A loop rich in charged groups lies beside a helix with exposed nonpolar side chains, so a binder must replace the water around the first while fitting closely against the second. This site belongs to a bacterial methylated-DNA--protein-cysteine methyltransferase-related protein, and the binder is a nanobody. All structures here are computer models, and the binding effects are predicted from them rather than measured.

Target sequence: MANVDRPFEAVWKIVKKIPRGRVATYGQISQLIGRRLTPVGVGWAIRAAGDDRIPWQRVVNASGGISTDDQHPGLQRAMLEAEGVRFERDGRIDLARYGWKPRLR

Starting nanobody: QLQLVESGGGLVQPGGSLRLSCEASGFTVSERYNYWYRQAPGKQRELVAFISRIGRIAYADSVKGRFTISRDNAKNTVYLQMNSLRPEDTAIYYCVTSEHRGGRYTDYWGKGTPVTVSS

A model of the two together, with the target as the first chain:
């Protein structure tokens, strides 16, 4: 297996820990994996998630904005709303309210 | 050969109900992501409902409480039950399936079934 897959697995393990109804930023996940990927690299790992049990929808940008998915418009928002996340009028998520706050060493 | 055949569309009065069916051939619906999208004239396509391979379900805010996505694995069919229909629900409804491999989605779209909600 190529070395690229191991950093992606680290991302997926962290994303699985994000609780239902909470979100994490790409930068936060990059930090939690020891910066083995940049926030952009975390974005590629999120895009590569093929397992339904990986809650990729819970990953958002630093402003609480969700990615525009040209193939599946509205999907990430609908999945987060099904989890009880509310969107502000400008389409962003209030990270103070919905941000995941894991215990770190 | 992958095929998606939608049926059940038509003309209905406001407040009425319709059940859309999407019969799949060439693949198993439970092994794919399944969606209903709709497109009204002059508007962009919008998500209506989603069901994942493991049964996670999501709805667009505009249809929550009125529409229900489901599937029947024995008939290899995805359904959209549409209740309390409004004129704003008038659109062509598309059954869509996705396969995810190697970081890429491959989408297959049905031809669509028109729904008109009008007095």
């Amino acid at each position: 297996m190529a070395n690229v897959d191991r950093p992606f697995e680290a991302v997926w393990k962290i994303v699985k820990k994000i609780p239902r109804g909470r979100v994490a930023t790409y930068g936060q996940i990059s930090q939690l994996i020891g910066r083995r990927l940049t926030p952009v690299g975390v974005g590629w790992a999120i895009r590569a998630a093929g397992d339904d049990r990986i809650p990729w929808q819970r990953v958002v940008n630093a402003s609480g904005g969700i990615s525009t998915d040209d193939q599946h418009p509205g999907l990430q928002r609908a999945m987060l709303e099904a989890e009880g996340v509310r969107f502000e009028r400008d389409g962003r998520i209030d990270l103070a309210r919905y941000g995941w706050k894991p215990r770190l060493r | 050969q992958l095929q998606l055949v939608e049926s059940g569309g038509g003309l209905v009065q406001p407040g009425g109900s319709l059940r859309l069916s999407c019969e799949a051939s060439g693949f198993t619906v439970s092994e794919r992501y399944n969606y209903w999208y709709r497109q009204a004239p002059g508007k962009q396509r919008e998500l209506v409902a989603f069901i994942s391979r493991i049964g996670r379900i999501a709805y667009a805010d505009s249809v929550k409480g009125r529409f229900t996505i489901s599937r029947d694995n024995a008939k290899n069919t995805v359904y959209l039950q549409m209740n309390s229909l409004r004129p704003e629900d008038t659109a062509i409804y598309y059954c869509v399936t996705s396969e995810h491999r190697g970081g890429r989605y491959t989408d297959y779209w049905g031809k669509g079934t028109p729904v008109t909600v009008s007095s």

Numbering is sequential along each chain, not an antibody scheme. Target residues are labelled as such, and all others are the nanobody's. Each step edits the parent sequence, the best design so far.

## Step 1: Arg56Ile and Tyr105Thr

Arg56 in CDR2 hydrogen-bonds to the backbone of target Asp52. Tyr105 in CDR3 rests against target His72 and bonds through its backbone to target Gln71. Replacing both is predicted to weaken binding greatly, and the parent sequence stays. No reliable bound structure emerges to show why.

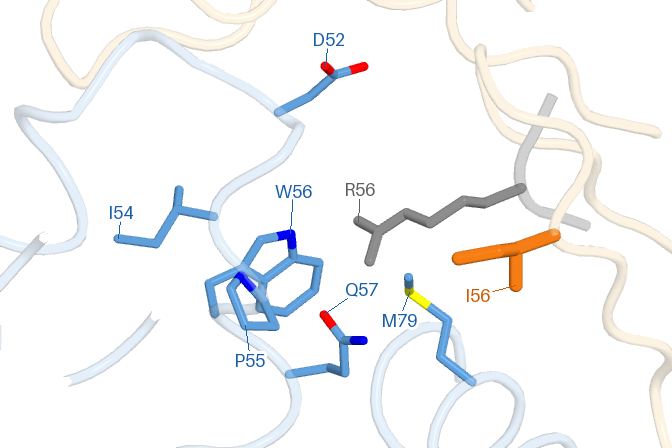
Arg56Ile near target Asp52 and Met79, with the old side chain gray, the new one orange and target residues blue. These views use one predicted model apiece and draw its polar contacts as dashes; the discussion ignores those that don't recur across predictions.

## Step 2: Ser52Asp and Asp107Asn

Ser52 hydrogen-bonds to target Asp52, and Asp107 to target His72. Predicted affinity falls sharply, so both edits are dropped. The complex cannot be modelled with confidence, though placing one carboxylate beside another plausibly causes repulsion.

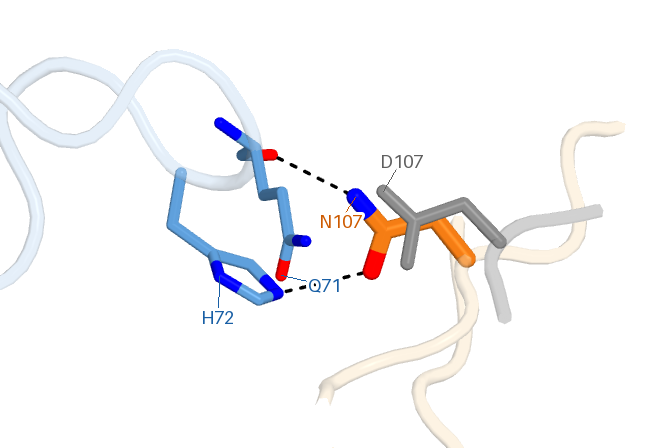
Asp107Asn beside target Gln71 and His72.

## Step 3: Tyr33Arg and Asp107Thr

Tyr33 in CDR1 touches and hydrogen-bonds to target Asp52, as Asp107 does with target His72. The pair is computed to be favorable and enters the parent sequence.

Arg33 forms a salt bridge with target Asp52, Thr107 keeps the bond to target His72, and Ile54 gains contact with target Arg53. Ser52, Ile54 and Ser98 lose hydrogen bonds. The new charge pairing may outweigh those losses, but neither edit is tested alone.

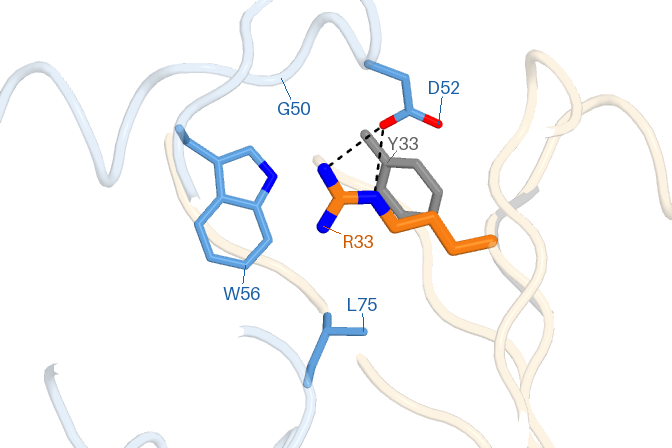
Tyr33Arg with target Gly50, Asp52, Trp56 and Leu75.

## Step 4: Phe50Leu and Thr107Ala

Phe50 lies against target Leu75 and Met79, while Thr107 bonds to target His72. These edits are expected to hurt badly and are discarded. The binding geometry is uncertain, but leucine may cover the helix less fully, and alanine has no hydroxyl to offer.

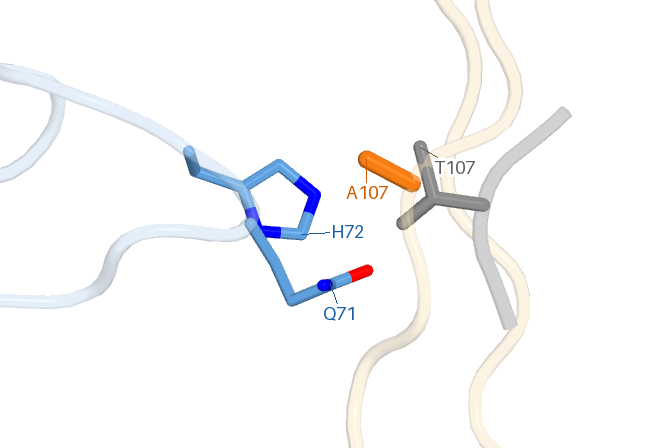
Thr107Ala next to target Gln71 and His72.

## Step 5: Arg53Glu and Gly103Ala

Arg53 holds target Asp52 through a salt bridge, packing and a backbone hydrogen bond, and also bonds to the backbone of target Gly50. Gly103 grazes target Arg47 and Ala48. Predicted affinity drops steeply, and the parent sequence stands. There is no dependable structure, although reversing a charge beside an acidic loop is a likely cost.

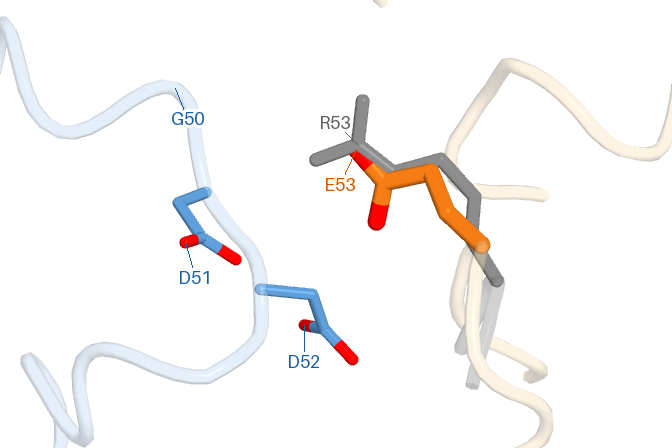
Arg53Glu by target Gly50, Asp51 and Asp52.

## Step 6: Phe50His and Thr107Phe

Phe50 covers target Leu75 and Met79, and Thr107 hydrogen-bonds to target His72. The combination is computed to be strongly unfavorable and is set aside.

His50 reaches only target Leu75. Phe107 lies against target Gln71 and His72 without a hydrogen bond, while Tyr35 and Tyr37 lose their packing with that histidine. Polarity seems misplaced at both edited positions.

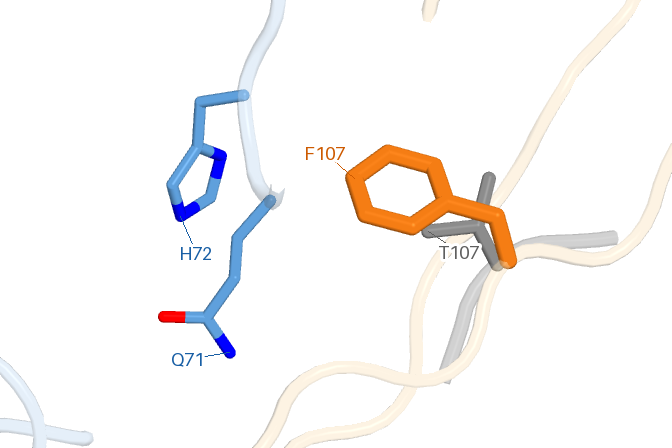
Thr107Phe alongside target Gln71 and His72.

## Step 7: Gly55Asp and Tyr105Thr

Gly55 has no lasting target contact, and Tyr105 now only brushes the target, including its Gln71 and His72. The edits are predicted to strengthen binding, and both carry forward.

Thr105 settles against target Gln71, while Asp55 finds no steady partner. The smaller residue at 105 may fit better here. It was also part of step 1, a reminder that an unfavorable pair does not condemn both members.

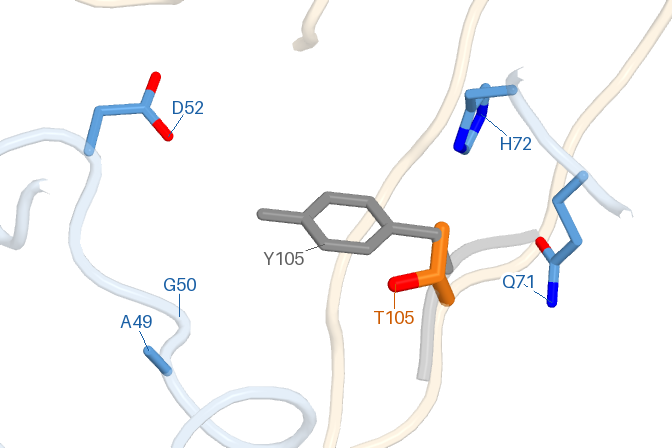
Tyr105Thr among target Gly50, Asp52, Gln71 and His72.

## Step 8: Ile54Tyr and Ser98Ile

Ile54 sits against target Asp52 and Arg53, and Ser98 lightly touches target His72. Enlarging both is expected to hurt severely, so neither edit is kept. Crowding is possible, but the modelled complex is too uncertain to show it.

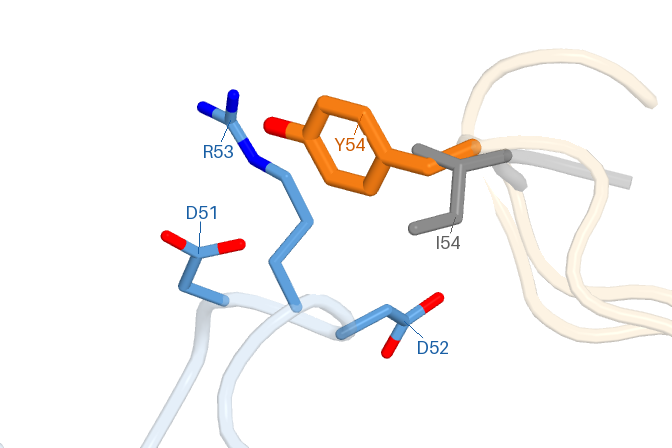
Ile54Tyr near target Asp51, Asp52 and Arg53.

## Step 9: Arg53Tyr and Thr105Ser

Arg53 grips target Gly50 and Asp52, while Thr105 leans on target Gln71. Predicted affinity falls far below that of the parent sequence, which is retained.

Tyr53 hydrogen-bonds to target Asp51 and the backbone of target Asp52, but the salt bridge and the bond to target Gly50 disappear. Ser105 makes only glancing contact. The new bonds apparently cannot repay these losses.

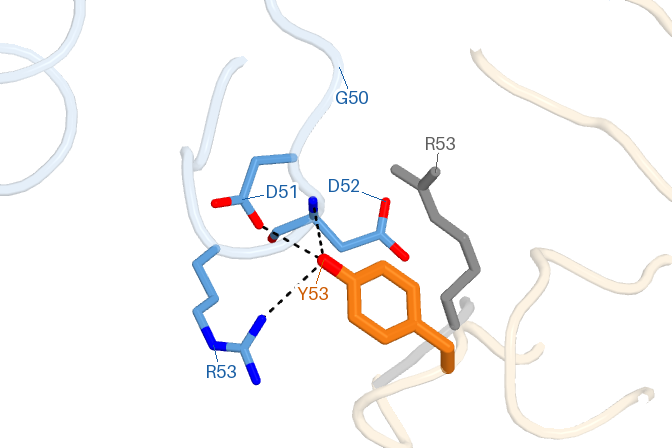
Arg53Tyr with target Gly50, Asp51, Asp52 and Arg53.

## Step 10: Arg56Ile and His100Val

Arg56 now only skims target Asp52 and Arg53. His100 lies along target Ala48, Ala49 and Gly50, bonding to the backbone of the first. This pair is expected to help and joins the parent sequence.

Ile56 grazes target Asp52 and Met79, and Val100 rests on target Gly50. These sparser contacts do not explain the gain. Both edits from step 1 are now present, suggesting that their effect depends on the surrounding sequence.

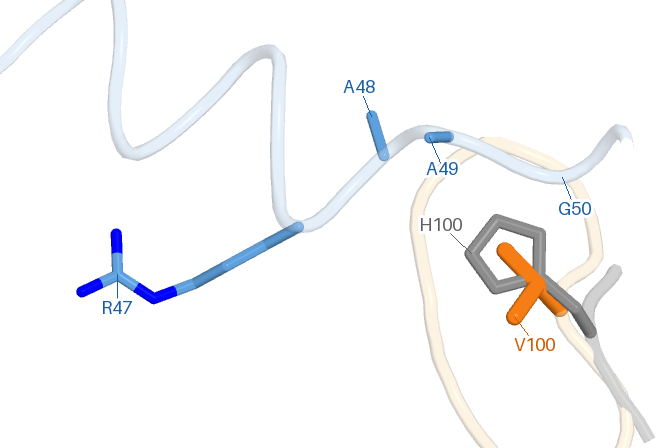
His100Val beside target Arg47, Ala48, Ala49 and Gly50.

## Step 11: Arg53His and Tyr59Ile

Arg53 bonds to target Gly50 and Asp52, whereas Tyr59 scarcely meets target Ala78. The edits are predicted to weaken binding markedly and are dropped.

His53 still touches target Asp52 but makes no hydrogen bond or salt bridge, and Ile59 has no stable contact. Histidine, shorter and mostly neutral, is probably a poor substitute for arginine here.

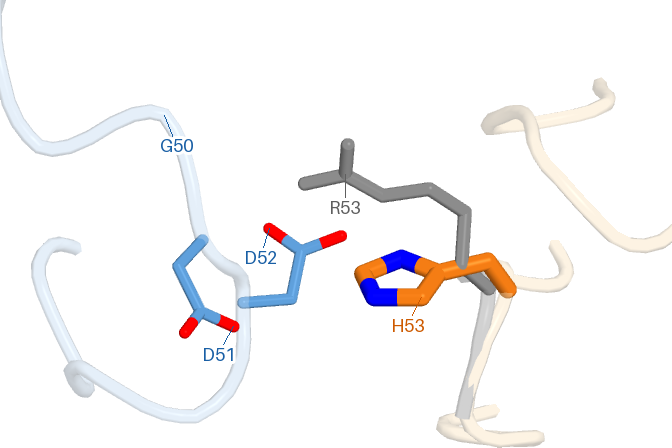
Arg53His by target Gly50, Asp51 and Asp52.

## Step 12: Arg53Lys and Ile57Thr

Arg53 again starts out bonded to target Gly50 and Asp52, and Ile57 just reaches target Ala82. Predicted affinity is essentially unchanged, so the parent sequence stays.

Lys53 preserves the hydrogen bonds and packing, though not the salt bridge, and Thr57 remains peripheral. Arg33 and Val100 gain some packing. A long, positive side chain that reaches target Gly50 may matter more than the salt bridge itself.

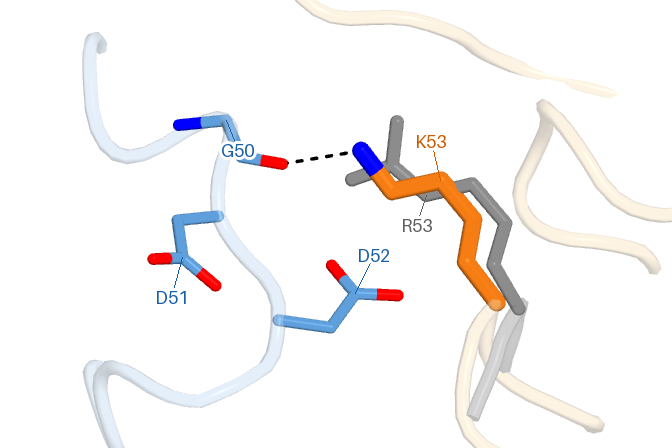
Arg53Lys near target Gly50, Asp51 and Asp52.

## Step 13: Phe50Pro and Arg53His

Phe50 contacts target Leu75 and Met79, and Arg53 engages target Gly50 and Asp52. The result is computed to be highly unfavorable and is not kept. No trustworthy arrangement is found, but proline could distort its strand, adding to histidine's likely shortcomings.

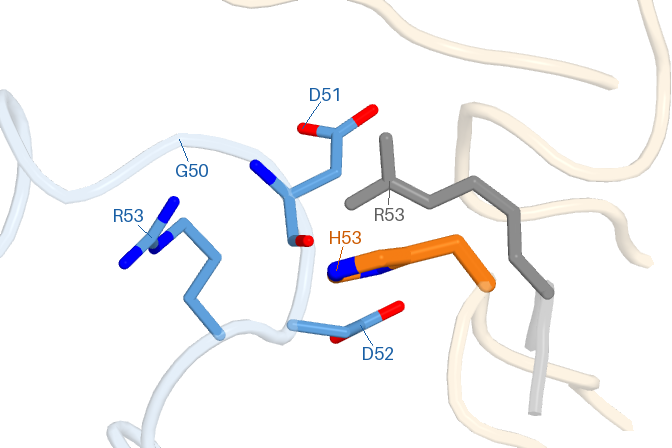
Arg53His alongside target Gly50, Asp51, Asp52 and Arg53.

## Step 14: Thr105Tyr and Thr107Asp

Thr105 touches target Gln71, and Thr107 now hydrogen-bonds to target Gln71 and His72. Restoring the starting residues is predicted to weaken binding, so the threonines remain.

Tyr105 and Asp107 recover their original contacts, but Tyr37 loses its bond to the backbone of target His72. Small, neutral residues may let this part of the interface seat better.

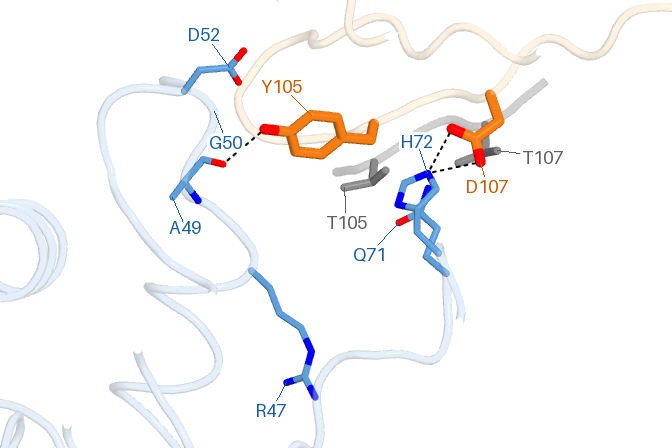
Thr105Tyr and Thr107Asp with target residues including Gln71 and His72.

## Step 15: Ile54Leu and Ile57Ser

Ile54 presses against target Asp52 and Arg53, while Ile57 brushes target Ala82. Predicted affinity falls sharply, and both edits are discarded. With no reliable structure the cause is unclear, though losing two beta-branched residues might reshape CDR2.

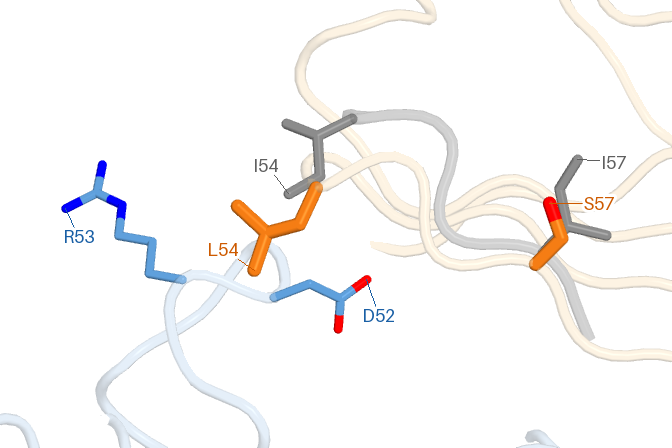
Ile54Leu and Ile57Ser with target Asp52 and Arg53.

## Step 16: Tyr35Phe and Ser52Met

Tyr35 contacts target His72 and Leu75 and hydrogen-bonds to the histidine. Ser52 touches target Asp52. The edits are expected to hurt greatly and are not adopted.

Phe35 keeps the packing without the bond, and Met52 extends to target Leu75 and Met79. Ser98 gains a bond to target His72, but Tyr37 loses one, and Ala58 parts from target Met79. The missing hydroxyl, the added bulk or both could be responsible.

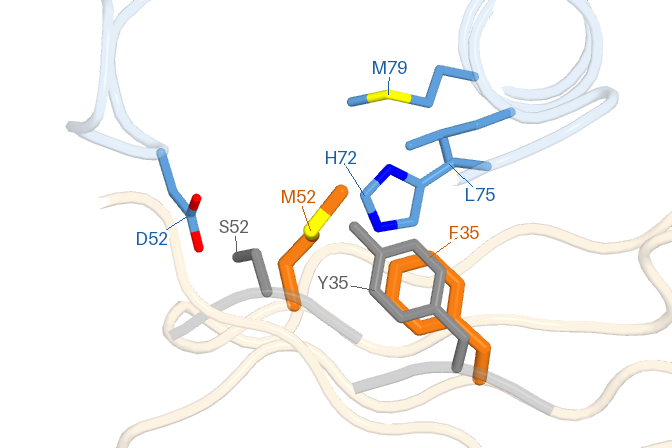
Tyr35Phe and Ser52Met among target Asp52, His72, Leu75 and Met79.

## The resulting design

The best design comes from step 10 and is predicted to bind far more strongly than the start. It carries Tyr33Arg, Gly55Asp, Arg56Ile, His100Val, Tyr105Thr and Asp107Thr.

Final nanobody: QLQLVESGGGLVQPGGSLRLSCEASGFTVSERRNYWYRQAPGKQRELVAFISRIDIIAYADSVKGRFTISRDNAKNTVYLQMNSLRPEDTAIYYCVTSEVRGGRTTTYWGKGTPVTVSS

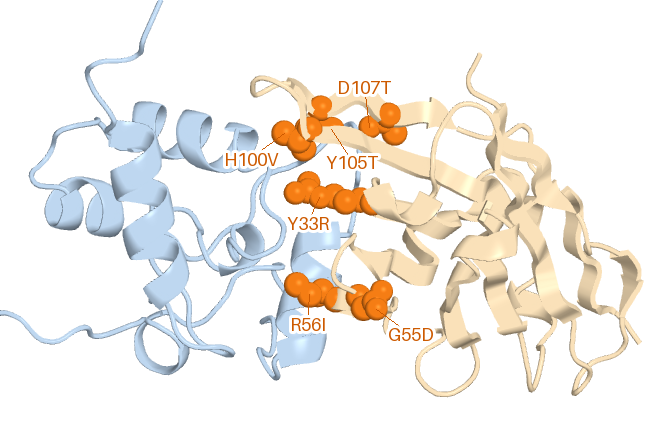
The final complex, with the target pale blue, the nanobody pale orange and side chains that differ from the start as orange spheres.

Because the edits come in pairs, preferences at single positions are inferences. At the target's acidic loop, the predictions favor arginine at nanobody position 33 and arginine or lysine at 53, with a small Ser52 and a branched Ile54 alongside. Against the helix bearing target Leu75 and Met79, they favor nonpolar cover from Phe50, flanked by the unedited Leu47 and Ala58. Around target Gln71 and His72, they favor the hydrogen-bonding rings of Tyr35 and Tyr37, with threonines at 105 and 107.

The predictions argue against acidic residues at nanobody positions 52 and 53, rings at 53, extra bulk at 52 or 54, replacing Phe50 with something smaller or more polar, and removing the hydrogen-bonding groups at 35 and 107.